# Reshaping a Minibinder Against a Calcium-Binding Protein

The target is a calcium-binding protein from the cyanobacterial order Oscillatoriales, and the sequence shown may be only one of its domains. The binder is a small protein of 84 residues. The structures were computed, and so was every verdict on binding: each is a prediction drawn from a modeled interface, not a measurement.

Target sequence: MVVRFGGPGNDTLNGGPGNDTLNGFGGNDTINGKGGADRTNGGSGNDRIIDDDLVNFDIHNGGTGIDTIDYSNVSFSSGRVTINLATETTSVSGGNTETIRNFENVEGSQGGETIIGTSGANRLDGNGGNDTINGGSGADTIWVWLFWKDVWSGLERYRKSRRSSNRATSLN

Starting binder sequence: EKKLKDKLFRVLFKIDGDKAEVYFFPQKDGEDKQLVFKFDKDGNVTEIILLIKDKNGKIVKKIDKKSYKDLTKEDKEELLKFFQ

Modelled complex:
Amino acid sequence: MVVRFGGPGNDTLNGGPGNDTLNGFGGNDTINGKGGADRTNGGSGNDRIIDDDLVNFDIHNGGTGIDTIDYSNVSFSSGRVTINLATETTSVSGGNTETIRNFENVEGSQGGETIIGTSGANRLDGNGGNDTINGGSGADTIWVWLFWKDVWSGLERYRKSRRSSNRATSLN
Amino acid sequence: EKKLKDKLFRVLFKIDGDKAEVYFFPQKDGEDKQLVFKFDKDGNVTEIILLIKDKNGKIVKKIDKKSYKDLTKEDKEELLKFFQ
Repeated sequence: MVVRFGGPGNDTLNGGPGNDTLNGFGGNDTINGKGGADRTNGGSGNDRIIDDDLVNFDIHNGGTGIDTIDYSNVSFSSGRVTINLATETTSVSGGNTETIRNFENVEGSQGGETIIGTSGANRLDGNGGNDTINGGSGADTIWVWLFWKDVWSGLERYRKSRRSSNRATSLN
Repeated sequence: EKKLKDKLFRVLFKIDGDKAEVYFFPQKDGEDKQLVFKFDKDGNVTEIILLIKDKNGKIVKKIDKKSYKDLTKEDKEELLKFFQ
């Protein structure tokens, strides 16, 4: 169990296996609590908070600025992951729910997940797996991977979704 | 069975209110290919752009049409090659 502070510059903070407290303060920081149930705070600036697994109940706060919650190193979960910036949660079906406050951007896991943005501008990247992404309102940027054989059908599903809702999805 | 038919594409959706743009990027080093579809609120295509650049950034092929019906036979063949 450790407490780490970054300071005003662009810092990289790593916790350990215990339940740690990490605060980046100013600057554009990269924070990884590692194992355990951690409390992380990006502070001001454009921060990246990395969560390498979804077994623990973490509390992550991006702070002010444009902040990213990054699950790209997560390759396994016991159930479907839902990353919801509007409800400020990341949950695993049948598992834990963690808190993710004040994020604008998401890097999804390598597995399939649902990503839900806010009413503001969001950058949402599903990465690997079969993802469902809803940017919400606002000017959003959504990145997905599609097989060429599914490109046209994915585009048609998006077009139909626009007629019934303001959503974009990656379907495989 | 050709490996190109199982190729993954990186796709970007830019969504701003009633407007949407969809960008397709092939995963190749040193080659810039970009295919864009623009849509209105009803899902109708309002623009189709294919831009191909060499490694120096020079445009070697460009398609820019306002609807599917404006695509020539050659345009359609080039679009199919993008997905091959």

In the starting model, the binder's first strand (residues 8 to 16) lay beside a target strand, and backbone hydrogen bonds tied binder Phe9, Val11, Phe13 and Ile15 to target Leu146, Val144, Ile142 and Asp140. Binder Arg10 formed a salt bridge with target Asp125. The second and third strands faced a target helix, where Phe24 met Val151 and Phe39 met Leu155 and Arg159. Near the binder's C-terminus, Phe83 rested on target Trp148. This was the first parent sequence, and each candidate below was compared with the parent of its moment.

1. The first candidate changed leucine 8 to phenylalanine. Leu8, on the first strand, touched target Trp145, Leu146 and Phe147. With this change adopted, the target was predicted to be held about equally tightly, and the parent sequence was kept. Phe8 still met Trp145 and Phe147 but lost Leu146. One oily side chain had replaced another, which probably explains the small effect.

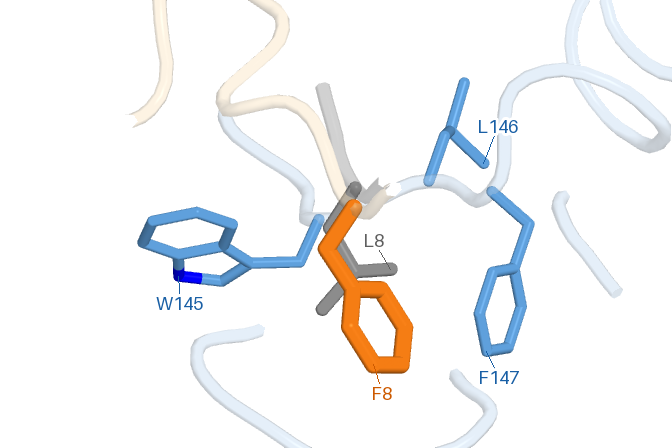
Leucine 8 to phenylalanine, with the old side chain in gray, the new one in orange, and target Trp145, Leu146 and Phe147 in blue. Here and below, any dashes link polar atoms that lie close in one sampled model; a bond that most other predictions lack is treated as absent in the text.

2. The second candidate changed isoleucine 15 to leucine. Ile15, near the end of the first strand, paired through its backbone with target Asp140 and touched Tyr158. As far as binding the target went, the change was predicted to be neutral, and the parent stayed. Leu15 kept both contacts and gained a contact and a backbone hydrogen bond to target Asn166. The two side chains are equal in size and equally oily, so a similar result is plausible.

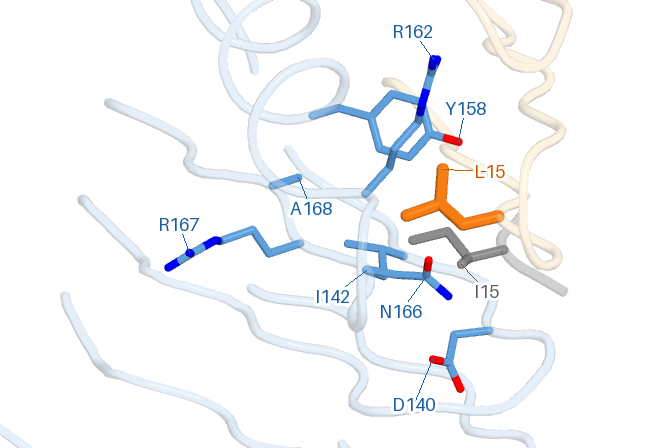
Isoleucine 15 to leucine, shown with target residues including Asp140, Tyr158 and Asn166.

3. The next candidate joined two changes: lysine 5 to glutamine and isoleucine 15 to glutamate. Lys5, in a loop, lay against target Trp148; Ile15 had the contacts just described. Under this pair, the predicted affinity did not move, and neither change was carried forward. Gln5 made only slight contact with Phe147, Trp148 and Lys149. Glu15 kept its backbone pairing, hydrogen-bonded to Tyr158 and formed a salt bridge with Arg162, while binder Asp16 lost Ala139. The new charge pairing may have offset the lost contacts, though the two changes were not separated.

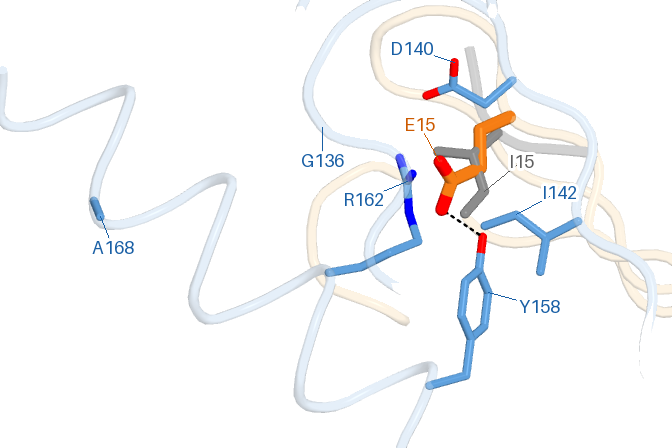
Isoleucine 15 to glutamate, shown with target residues including Asp140, Tyr158 and Arg162.

4. Here alanine 20 became isoleucine. Ala20, on the second strand, touched target Tyr158. Scored against the target, the variant showed no predicted change in affinity, and the parent remained. Ile20 still touched Tyr158, and binder Phe37 gained a contact with Trp152. The larger side chain apparently found no new partner of its own, which may be why its bulk added little.

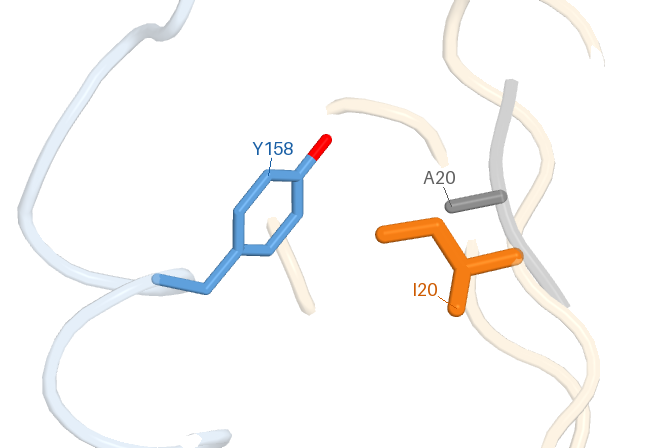
Alanine 20 to isoleucine, shown with target Tyr158.

5. This candidate changed leucine 12 to tyrosine and phenylalanine 24 to asparagine. Leu12, on the first strand, touched target Thr141 and Trp143; Phe24, on the second, touched Val151. With both adopted, the target was predicted to be held more weakly, and the parent was retained. The model gave no reliable placement, so the new contacts cannot be read. Polar asparagine is a poor match for oily Val151, which may have contributed, but the pair cannot be untangled.

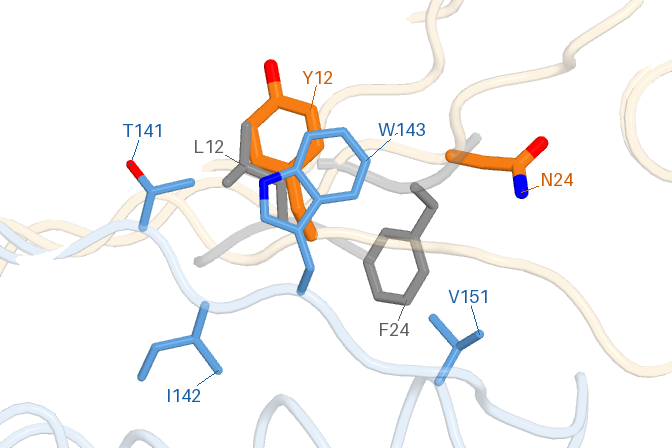
Leucine 12 to tyrosine and phenylalanine 24 to asparagine, shown with target Thr141, Ile142, Trp143 and Val151.

6. Phenylalanine 13 was then changed to arginine. Phe13, mid-strand, paired through its backbone with target Ile142 and touched Val144, Tyr158 and Ala168. As far as binding the target went, the change was predicted to be detrimental, and it was dropped. Again the modeled position was too uncertain to yield contacts. A likely reason is that a charged side chain suits these largely oily neighbors badly.

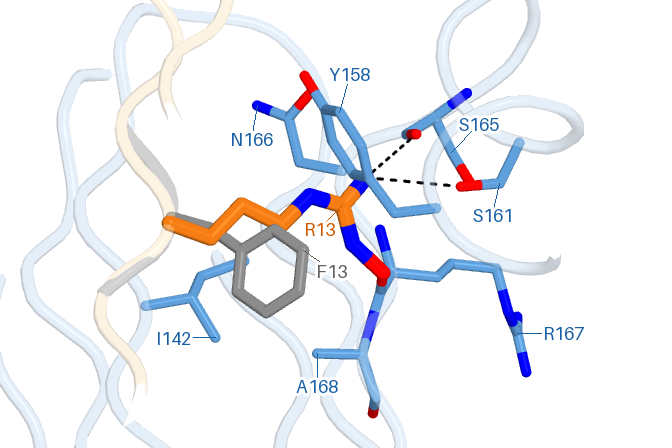
Phenylalanine 13 to arginine, shown with target residues including Ile142, Tyr158 and Ala168.

7. Two changes came together here: isoleucine 15 to leucine, seen before on its own, and phenylalanine 24 to leucine. Ile15 paired with target Asp140 and touched Tyr158; Phe24 touched Val151. Under the pair, the predicted affinity moved upward, and both changes entered the parent sequence. Leu15 kept its pairing but lost Tyr158, while Leu24 still met Val151. Binder Phe13 exchanged Tyr158 for Leu146, and Tyr68 lost Trp152. Because the change at 15 had been neutral alone, the gain probably depended on Leu24, by itself or in combination; the contacts do not show how.

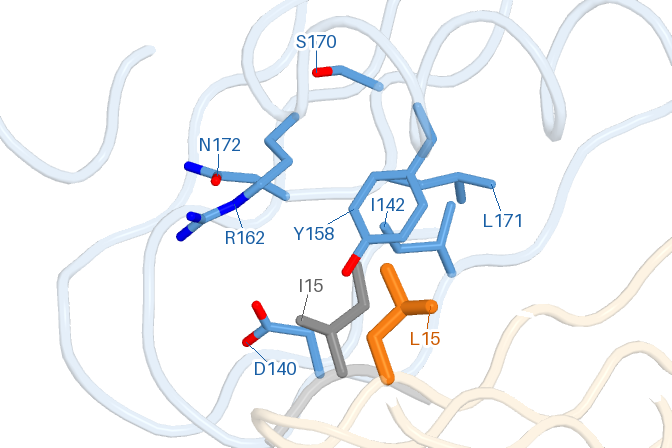
Isoleucine 15 to leucine, made alongside a change at position 24, shown with target residues including Asp140, Ile142 and Tyr158.

8. Phenylalanine 37 was changed to tyrosine. Phe37, on the third strand, touched target Trp152. Scored against the target, the variant showed a predicted gain in affinity, and Tyr37 joined the parent. Tyr37 itself held no steady contact in this model, although binder Leu15 regained Tyr158. Those contacts do not account for the gain.

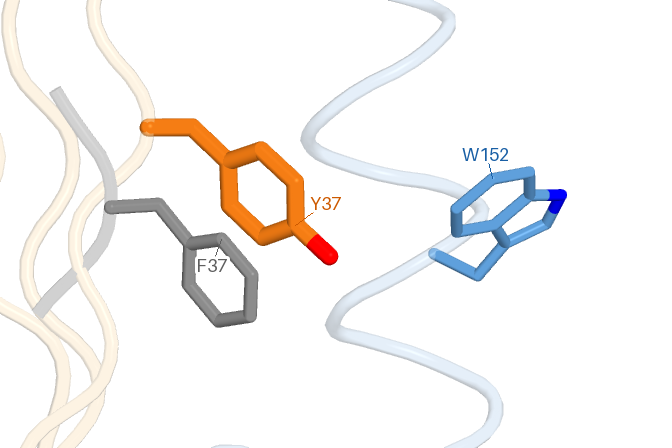
Phenylalanine 37 to tyrosine, shown with target Trp152.

9. The next pair was arginine 10 to isoleucine and lysine 14 to arginine. Arg10 formed a salt bridge with target Asp125 and touched Trp143 and Trp145, though it also sat near the like charge of Arg123. Lys14 only grazed Asp140. With both adopted, the target was predicted to be held far more weakly, and the parent stood. No dependable pose emerged. Isoleucine cannot form a salt bridge with Asp125, a probable cost, although the two changes were never tested apart.

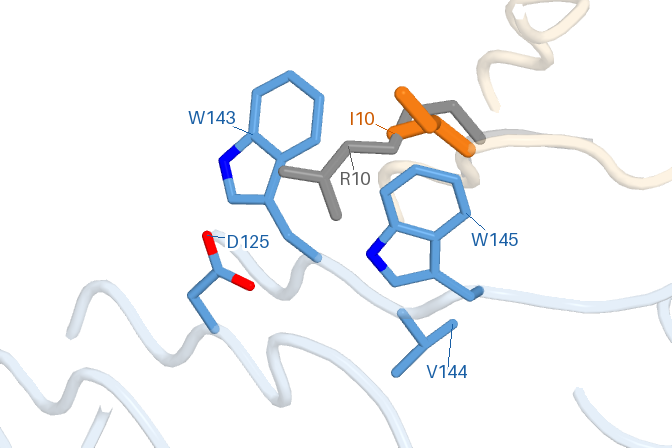
Arginine 10 to isoleucine, shown with target Asp125, Trp143, Val144 and Trp145.

10. Aspartate 6 was changed to methionine. Asp6, in the loop before the first strand, touched target Phe147. As far as binding the target went, the change was predicted to be detrimental, and Asp6 was kept. Met6 still touched Phe147 and added Lys149, so contact was not what it lacked. Perhaps the missing negative charge mattered, with a target lysine so near.

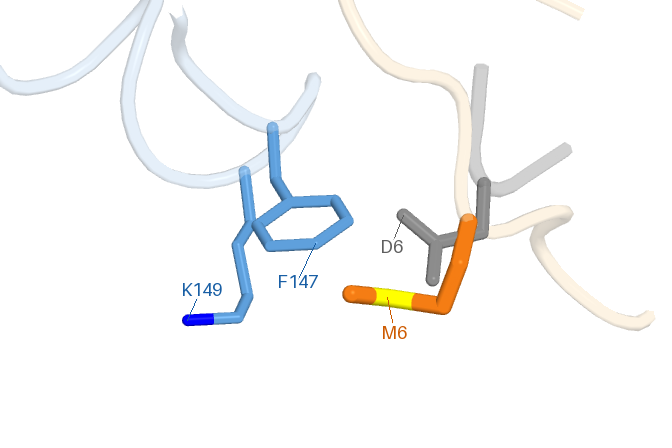
Aspartate 6 to methionine, shown with target Phe147 and Lys149.

11. Phenylalanine 9 was changed to methionine. Phe9 paired through its backbone with target Leu146 and touched Trp148 and Val151. Under this change, the predicted affinity moved downward, and Phe9 stayed. Met9 kept all three contacts, but the backbone hydrogen bond from binder Gly17 to Arg162 vanished. Losing an aromatic ring beside Trp148 may also have cost something.

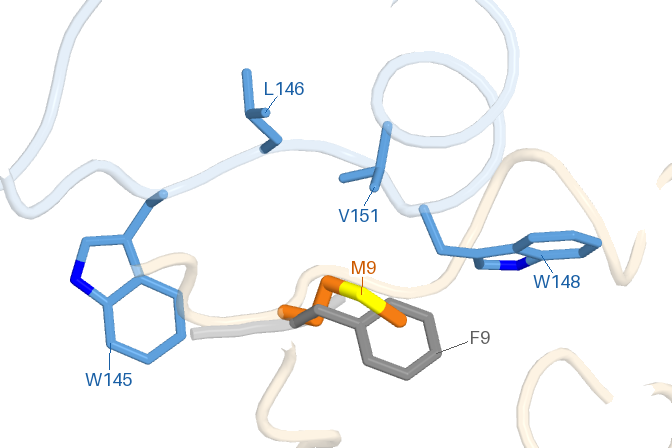
Phenylalanine 9 to methionine, shown with target Trp145, Leu146, Trp148 and Val151.

12. Position 13 came up again, with phenylalanine 13 to valine joined by aspartate 42 to tyrosine. Phe13 paired through its backbone with target Ile142; Asp42, in a loop, was only loosely near Arg163. Scored against the target, the variant showed a predicted loss in affinity, and neither change was kept. Val13 held its pairing and met Leu171, while Tyr42 found no steady partner. Binder Phe39 gained Tyr158, but Leu12 lost Thr141 and Phe83 lost Trp148. Valine's smaller size may have loosened the fit, though Tyr42 could share the blame.

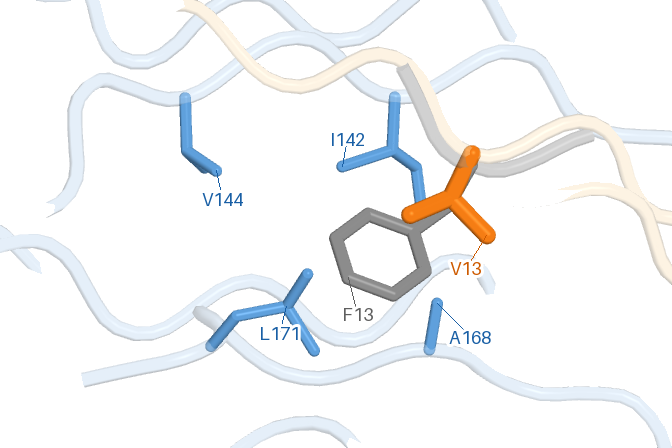
Phenylalanine 13 to valine, shown with target Ile142, Val144, Ala168 and Leu171.

13. Phenylalanine 13 to leucine followed, alone. The parent's Phe13 still had its backbone pairing with target Ile142. With leucine adopted, the target was predicted to be held more weakly, and Phe13 remained. Leu13 kept the pairing and touched Ile142, binder Lys41 gained a backbone hydrogen bond to Arg162, and Arg10 moved away from Arg123. None of this explains a loss; the absent aromatic ring is a plausible cause.

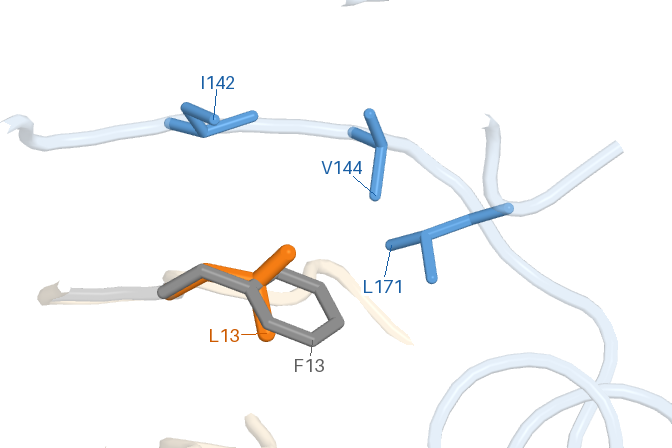
Phenylalanine 13 to leucine, shown with target Ile142, Val144 and Leu171.

14. Phenylalanine 83 was changed to lysine. Phe83, on the C-terminal helix, touched target Trp148. As far as binding the target went, the change was predicted to be strongly beneficial, and Lys83 entered the parent sequence. Lys83 still lay against Trp148. Binder Phe13 gained Val151, Leu35 gained Trp148, and Asp18 gained a backbone hydrogen bond to Arg159; Lys7 lost its backbone pairing with Trp148, and Arg10 was no longer close to Arg123. A positive charge can sit favorably against an aromatic ring, which may have helped.

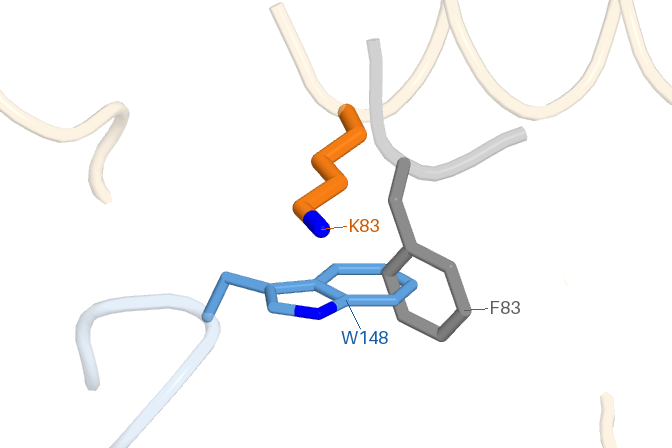
Phenylalanine 83 to lysine, shown with target Trp148.

15. This candidate changed valine 11 to arginine and leucine 24 to alanine. Val11 paired through its backbone with target Val144 and touched Val151; Leu24 touched Trp148, Val151 and Trp152. Under the pair, the predicted affinity moved sharply downward, and the parent was left unchanged. No trustworthy pose resulted. Arginine brings charge to an oily spot and alanine gives up bulk, so either could have hurt; their shares are unknown.

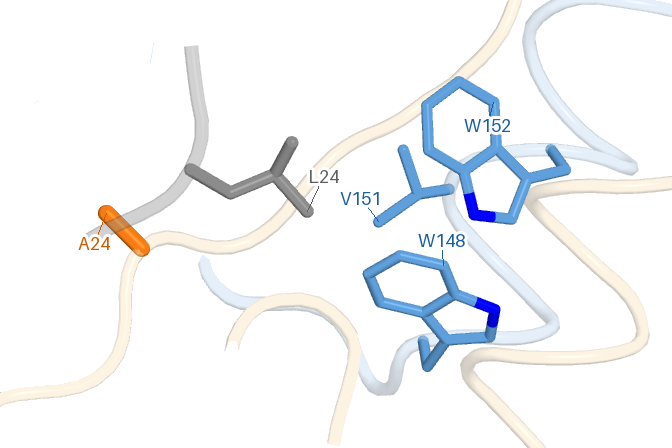
Leucine 24 to alanine, laid onto the earlier design's pose, with target Trp148, Val151 and Trp152.

The best design was therefore the parent sequence reached with lysine 83. It carried four changes from the start: leucine 15, leucine 24, tyrosine 37 and lysine 83. Its predicted binding was far stronger than that of the starting design.

Final binder sequence: EKKLKDKLFRVLFKLDGDKAEVYLFPQKDGEDKQLVYKFDKDGNVTEIILLIKDKNGKIVKKIDKKSYKDLTKEDKEELLKFKQ

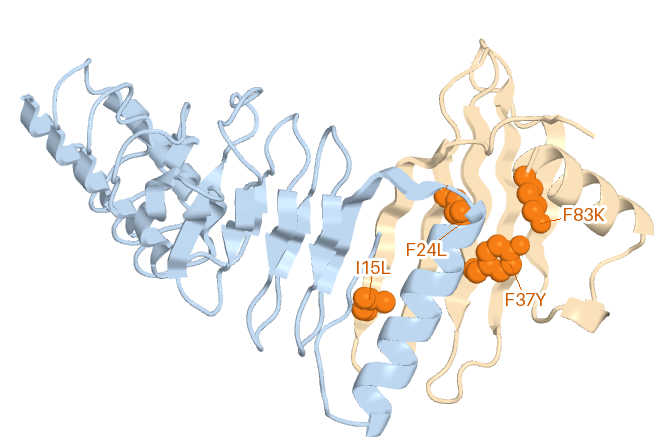
The whole final complex, with the target in pale blue, the binder in pale orange, and the four changed side chains as orange spheres.

What does this target want from a binder? The predictions favor a first strand that pairs with target residues 140 to 146 and carries aromatic rings at 9 and 13. Methionine at 9 was predicted to be worse, as were arginine, leucine and, alongside another change, valine at 13. They also favor aspartate at 6 over methionine, and probably arginine at 10, facing Asp125, though its replacement was tested only with a second change.

Against the helix face formed by Trp148, Val151 and Trp152, the predictions favor a mid-sized oily side chain at 24. Leucine did well there with leucine 15, while asparagine and alanine each appeared in losing pairs. Lysine suits position 83, beside Trp148, better than phenylalanine, and tyrosine suits 37, for reasons the contacts leave open. Positions 8 and 20 tolerated a larger oily side chain without gain, and 15 accepted leucine or, with a change at 5, glutamate. The changes to avoid are those that cost the first strand its aromatic rings; placing charge among its oily contacts also looks risky, clearly at 13 and less certainly at 11.